# A minibinder against a Bacillus glycosyl transferase

The starting design is an 87-residue minibinder that lays one helix and part of its sheet against helices of a Bacillus glycosyl transferase.

Target, possibly a single domain of the enzyme: MKKALYINIGGEGHLNPTLGLVHDLVQRGDNIVYYSSNDFEEKIKKAGAQFRPINQEAQRELSETMNLMTSHPQEYLLHFLHAMERITDSIFEETSKETYDYILYDAQSLPGKWVAYFYGNHN

Starting design: MPDDLLEVVLVLRNIETGTRFYFFFGPNGRYAVYVRRADEPEPTLVKDRRLRSPDPRAFLRLLIADVVEVARDGDFDLDVVVEFLPR

Folding the sequences together gives this model.
């Protein structure tokens, strides 16, 4: 039995392809802790993973700055990076006393890349 | 040794010139930045550091500070790619 992190901060189009893999891993006896938006909690639980929400303040920041994407793209980029940092910090905080056998993340997931880098190079 | 070769890549691309900044996490705490202009065949290493902090947040703060500094100097897009540099 193995324990893993799945980190996915993308929208529904990024989430749905991962659920089949998660279901297969759970059927093999793995325990999957899945970080994502609250909007996807029920789908993730239905796939058999343990859901954890990503940082709420970061989600709010992204939602509140969405209109800047076209009007003030440089300002939006800074907010986006700040939100990614906040999500990553929260995941580190919440997992700091836990042990995982592997880490999975969507290619578009900066927090997933950063968490996987640290745990692969630190542990 | 197996998974310590996986590297994280973040790319800023100047939308006017096509110049790319690659922010690179290497093995053993390596942090590097490469720049490639659109007309150049090879990227150029412009920062190379080795971090031994047990705190991942310190490492992340260094990355974000550098990315923000570059992003303030021009009109950049973020190109999030899972690639390994250099090959």
């Amino acid at each position: 039995m193995k324990k893993a992190l799945y980190i996915n901060i993308g929208g529904e189009g990024h989430l749905n392809p991962t659920l089949g893999l998660v279901h297969d891993l759970v059927q093999r006896g793995d325990n999957i802790v899945y970080y994502s938006s609250n909007d996807f909690e029920e789908k993730i639980k239905k796939a058999g993973a343990q859901f954890r929400p990503i940082n709420q303040e970061a989600q709010r920041e992204l939602s509140e700055t969405m209109n800047l994407m076209t009007s003030h793209p440089q300002e939006y980029l800074l907010h986006f990076l700040h939100a990614m940092e906040r999500i990553t910090d929260s995941i580190f905080e919440e997992t700091s006393k836990e042990t995982y056998d592997y880490i999975l993340y969507d290619a578009q997931s900066l927090p997933g890349k950063w968490v996987a880098y640290f745990y692969g190079n630190h542990n | 040794m197996p998974d310590d070769l996986l590297e994280v890549v973040l790319v800023l691309r100047n939308i006017e010139t096509g110049t790319r900044f690659y922010f690179f996490f290497g093995p053993n705490g390596r942090y590097a930045v490469y720049v490639r202009r659109a007309d150049e065949p090879e990227p150029t290493l412009v920062k190379d550091r080795r971090l031994r902090s047990p705190d991942p947040r310190a490492f992340l703060r260094l990355l974000i500070a550098d990315v923000v500094e570059v992003a303030r100097d021009g009109d950049f897009d973020l190109d999030v790619v899972v690639e390994f540099l250099p090959r």

Along the binder's helix, P56, F59, L60, L63 and I64 cover the target's aromatic patch of F92, W114, Y117 and F118, while R57 forms salt bridges with target D89 and E93. Farther along, binder V67 and V68 meet target L81 and L78. From the sheet, binder L10 rests on target L110, and binder L78 on target L77 and F80.

Every statement about binding comes from a predicted interface, so structures and outcomes alike are computed, not measured. Swaps are in the binder, and each mutant is made from and compared with the working design, the best so far.

## The first strand and the helix

L12S/L60M sends computed binding sharply down, and the mutant has no reliable pose. Binder L12 only grazes target L77, whereas L60 sits against target E85, T88 and W114. Either a polar serine in the strand or a flexible methionine at this contact could be responsible.

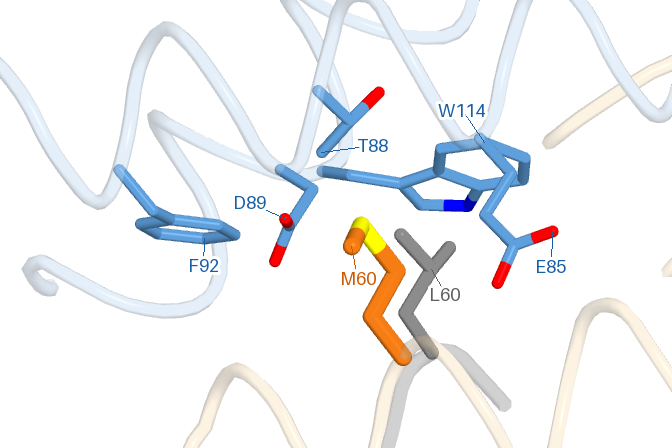
L60M near target E85, T88 and W114, with the old side chain gray, the new one orange and target residues blue. Dashes in these pictures mark polar contacts in a single prediction; only those that persist from model to model count as bonds in the text.

V8I is strongly disfavored by the calculation, which cannot place it with confidence. The valine has only a faint contact with target K113, so the contacts do not explain why one added carbon costs so much.

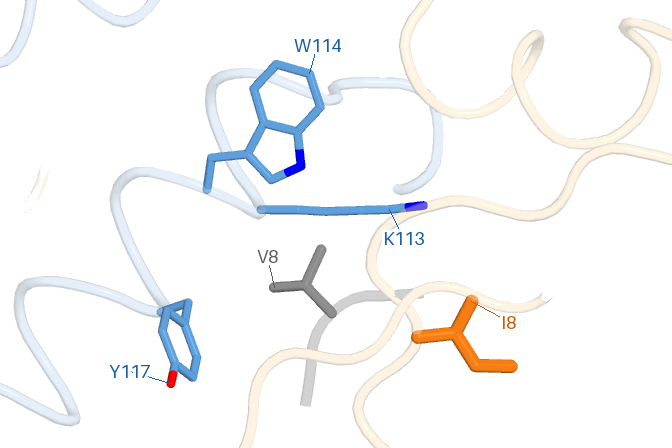
V8I laid onto the working design's pose, near target K113, W114 and Y117.

D55W/R72S also comes out far behind in the prediction, without a settled pose. Binder D55 brushes target F118, and R72 makes a backbone hydrogen bond to target Q74. An aspartate just before a helix often caps it, a job tryptophan cannot do, but neither swap is tested alone.

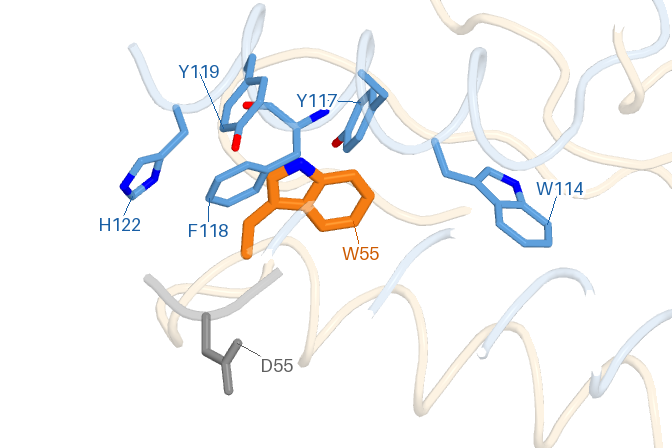
D55W laid onto the working design's pose, near target Y117, F118 and Y119.

## The helix along the target's leucines

With A71V, computed binding rises sharply, and this mutant becomes the working design. The valine keeps alanine's backbone hydrogen bond to target Q74 and adds packing against target L77 and L78, probably filling nonpolar space that a methyl group leaves open. Elsewhere, binder V9 gains a backbone hydrogen bond to target W114, and R57 shifts its packing from target D89 to F92.

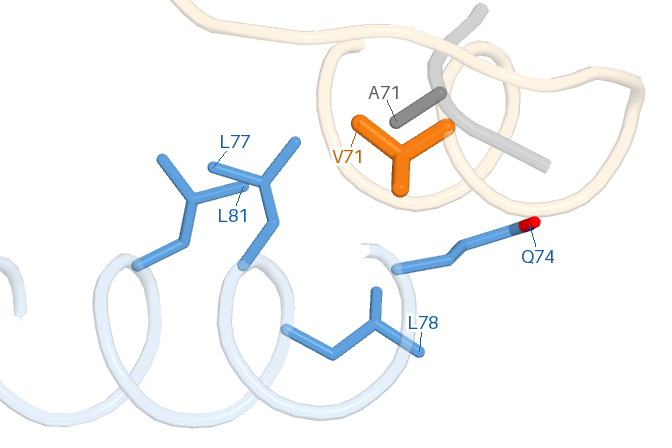
A71V beside target Q74, L77 and L78.

I64R is expected to be a much weaker binder and yields no dependable pose. The isoleucine lies against target E85 and W114. Arginine could in principle pair with the glutamate, but compact nonpolar cover for the tryptophan seems to matter more.

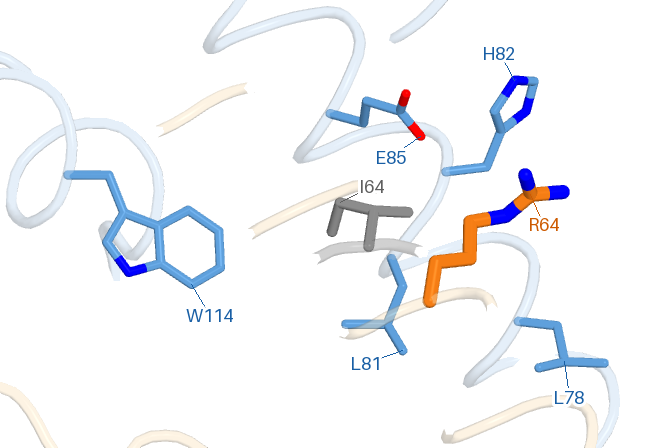
I64R among target L81, E85 and W114.

## The first strand and its neighbors

V9A/V80D comes out ahead in the prediction and is carried forward. Alanine keeps the backbone hydrogen bond to target W114 but gives up valine's packing on it. Binder position 80 has no consistent target contact before or after. The contacts offer no clear reason for the gain, and neither swap can be credited alone.

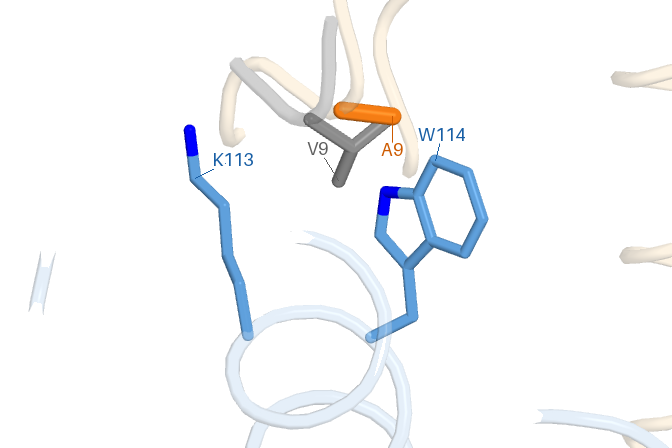
V9A next to target K113 and W114.

E7F leaves computed binding about level. The glutamate already leans on target Y117, and the phenylalanine also reaches target K113. The extra contact brings no evident benefit, so the working design keeps E7.

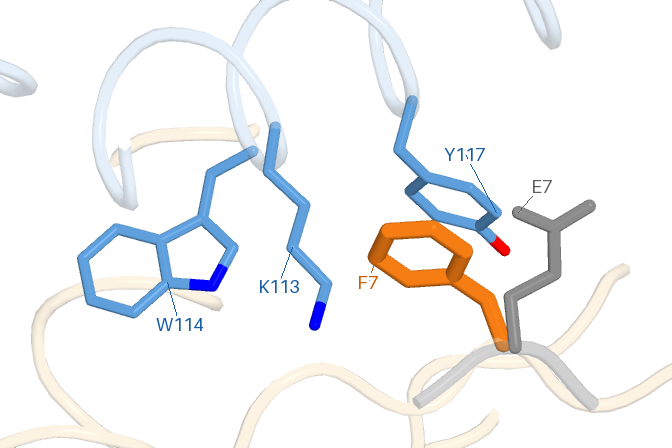
E7F beside target K113 and Y117.

For L12F, computed binding falls steeply. The leucine hardly reaches target L77, while the ring presses on both L77 and L81. Binder L10 gains contact with target L110, but binder F25 loses target F118. The larger side chain may disturb how the sheet sits, despite its added contacts.

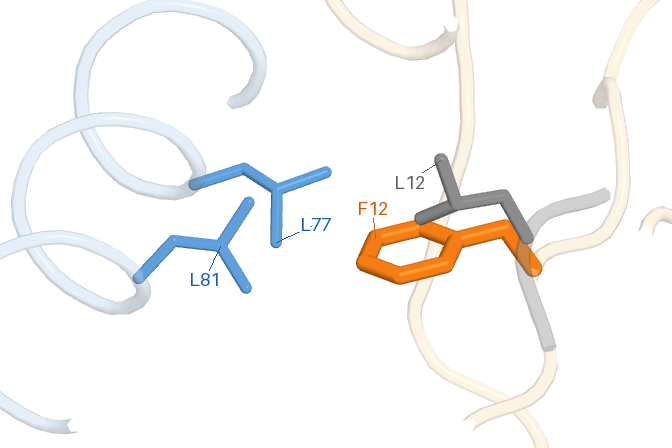
L12F facing target L77 and L81.

E7F/V67A is favored by the calculation and becomes the working design. F7 again lies on target K113 and Y117, while the shortened residue 67 nearly lets go of target L81. Binder L10 moves from target W114 to L110, and binder G26 loses its backbone hydrogen bond to target Y117. Since E7F alone is neutral, V67A appears to make the difference, by itself or together with F7, perhaps by giving the interface room to settle.

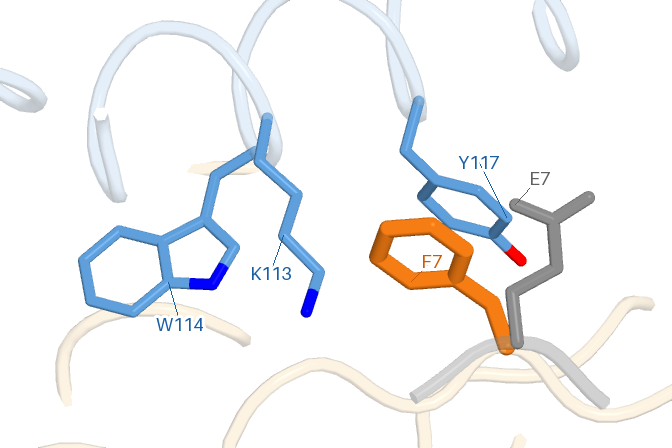
E7F with target K113, W114 and Y117.

## The fifth strand, the helix and the adjoining loop

D77A makes no real difference to the prediction and is not kept. Aspartate and alanine both merely skim target L77, which suggests that this charge contributes little.

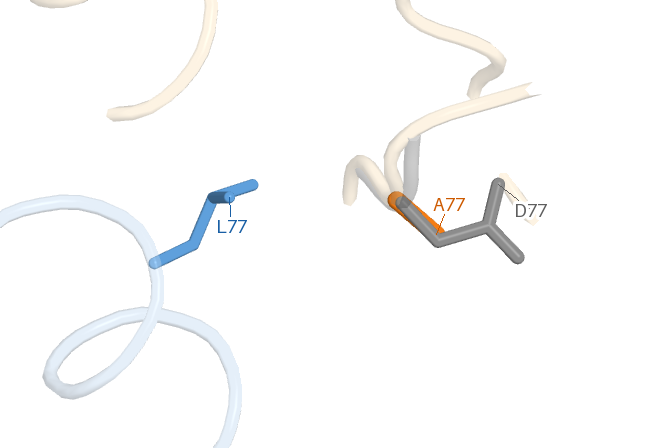
D77A near target L77.

V8D/I64E is heavily disfavored by the calculation, with no trustworthy pose. In the working design, V8 makes a backbone hydrogen bond to target K113, and I64 contacts target E85 and W114. Aspartate is a poor strand former, and glutamate at 64 would put like charges together beside E85. Either could hurt, though the result echoes I64R.

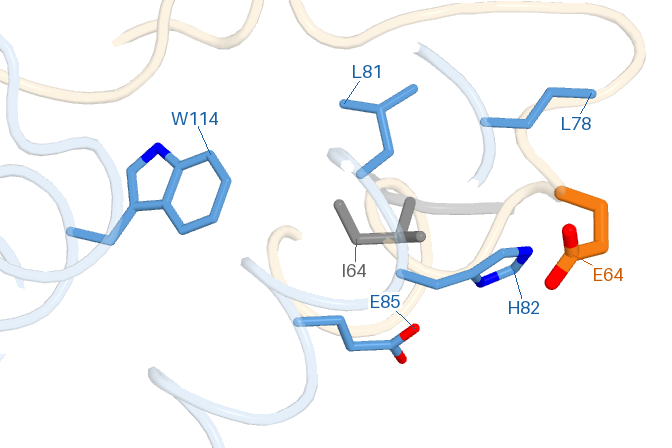
I64E laid onto the working design's pose, near target H82, E85 and W114.

R57N/G74H comes out behind in the prediction. Asparagine loses arginine's salt bridges to target D89 and E93 and its packing on F92. Histidine loses the glycine's backbone hydrogen bond to target Q74. Binder R61 forms new salt bridges with target E85 and D89, apparently not enough to compensate, and I64 comes off target W114. The cost cannot be assigned to one swap.

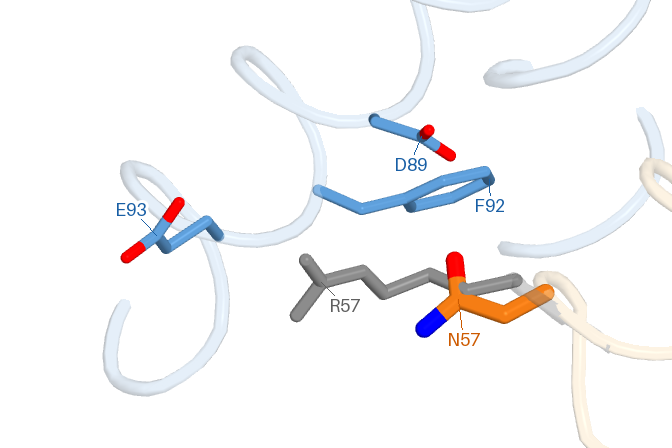
R57N opposite target D89, F92 and E93.

With D77W, computed binding holds roughly steady, and the working design stays. Tryptophan spreads over target P73, Y76 and L77, where aspartate makes only glancing contact with L77. Taken with D77A, this suggests an edge position that is indifferent to size.

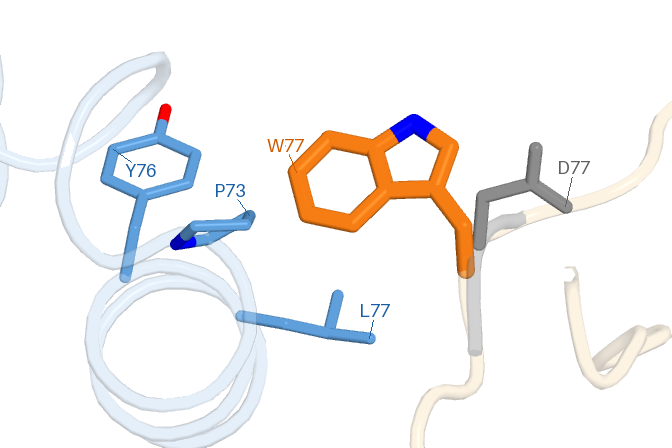
D77W against target P73, Y76 and L77.

L78I is expected to bind about as well as the working design and is not adopted. Both isomers sit on target L77 and F80, so this nonpolar contact seems to tolerate a change in branching.

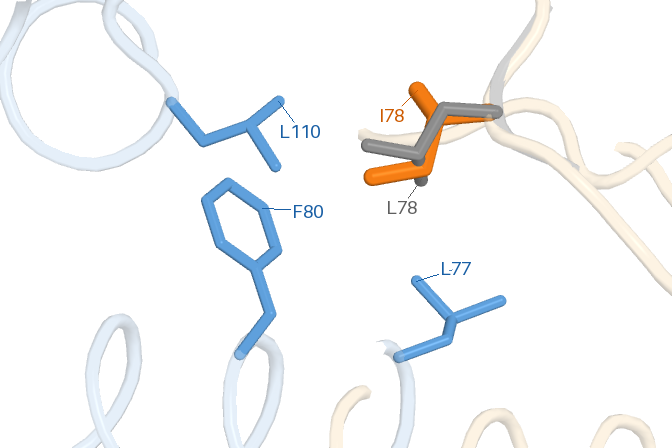
L78I by target L77, F80 and L110.

L60F/I64W drives computed binding far down. At 60, the ring keeps target T88 and W114 but trades E85 and D89 for F92 and F118. At 64, tryptophan keeps target E85 and leaves W114 for L81 and H82. The whole pose shifts, suggesting that the two rings together are too bulky for this face of the helix.

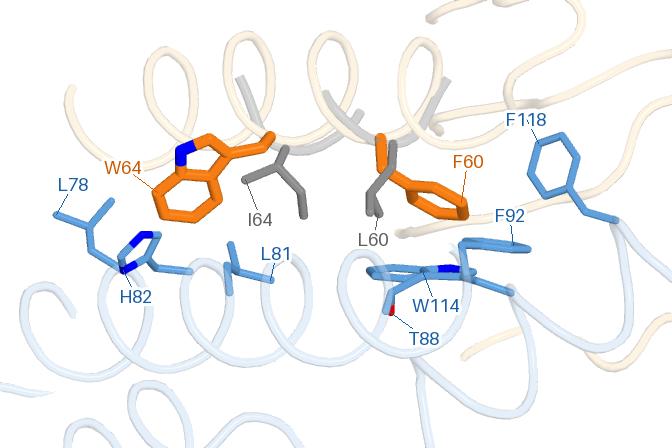
L60F/I64W among target L81, H82, T88, F92, W114 and F118.

D75E is neither favored nor disfavored by the calculation, so D75 remains. The swap lengthens a loop side chain without changing its charge, and both versions scarcely meet target Q74.

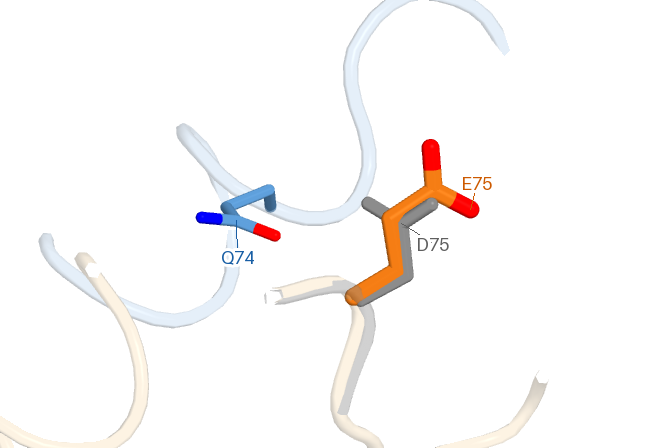
D75E near target Q74.

R57M/R72E finishes about even in the prediction and is not carried forward. Methionine gives up the salt bridges but packs against target T88, D89 and F92, and residue 72 stays on target L78 despite its reversed charge. Binder L60 moves from target E85 and D89 to F118, and I64 from target W114 to L81. New nonpolar contact may offset the lost ion pairs, although the two swaps could also mask each other.

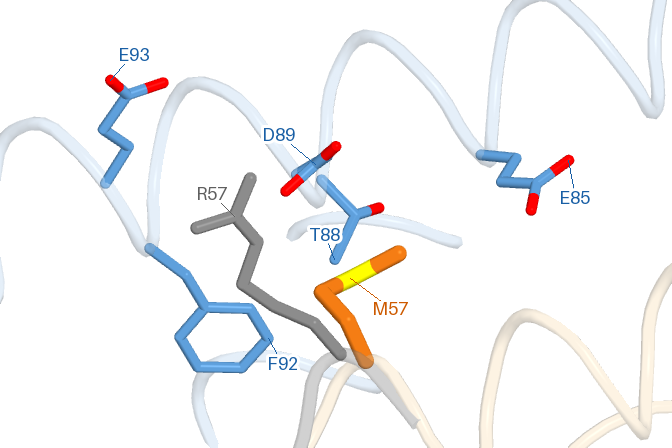
R57M beside target T88, D89, F92 and E93.

## The resulting interface

The best design overall carries E7F/V9A/V67A/A71V/V80D. It has a confidently modelled interface and is expected to be a much stronger binder than the start.

Final design: MPDDLLFVALVLRNIETGTRFYFFFGPNGRYAVYVRRADEPEPTLVKDRRLRSPDPRAFLRLLIADAVEVVRDGDFDLDDVVEFLPR

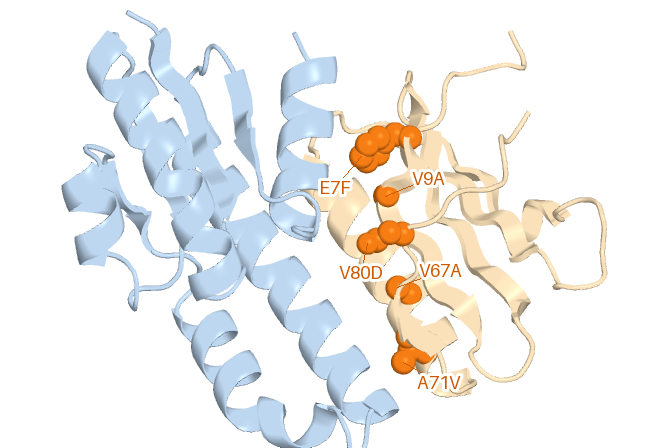
The final complex, with the target pale blue, the binder pale orange and side chains that differ from the start as orange spheres.

The predictions favor a binder that covers two nonpolar areas of the target with closely fitting side chains. On the aromatic patch, binder L60, L63 and I64 cover target W114, while F7, F25, P56 and F59 meet F92, Y117 and F118. Medium aliphatic residues suit 60 and 64. On the target's leucines, valine at binder position 71 gives the clearest single gain, supported by V68 and by leucine or isoleucine at 78. Alanine is favored at 67, at least alongside F7.

Backbone hydrogen bonds tie binder residues 8 and 9 to target K113 and W114, and 71 and 74 to target Q74. Binder R57 complements target D89 and E93, though methionine is tolerated there when paired with R72E. Binder positions 75 and 77 accept the swaps tried without benefit.

The calculation argues against charge at binder position 64, paired aromatics at 60 and 64, and replacing V8 or L12, although the evidence at 8 and 12 covers few side chains. On this target, added bulk and added contact do not reliably raise computed binding.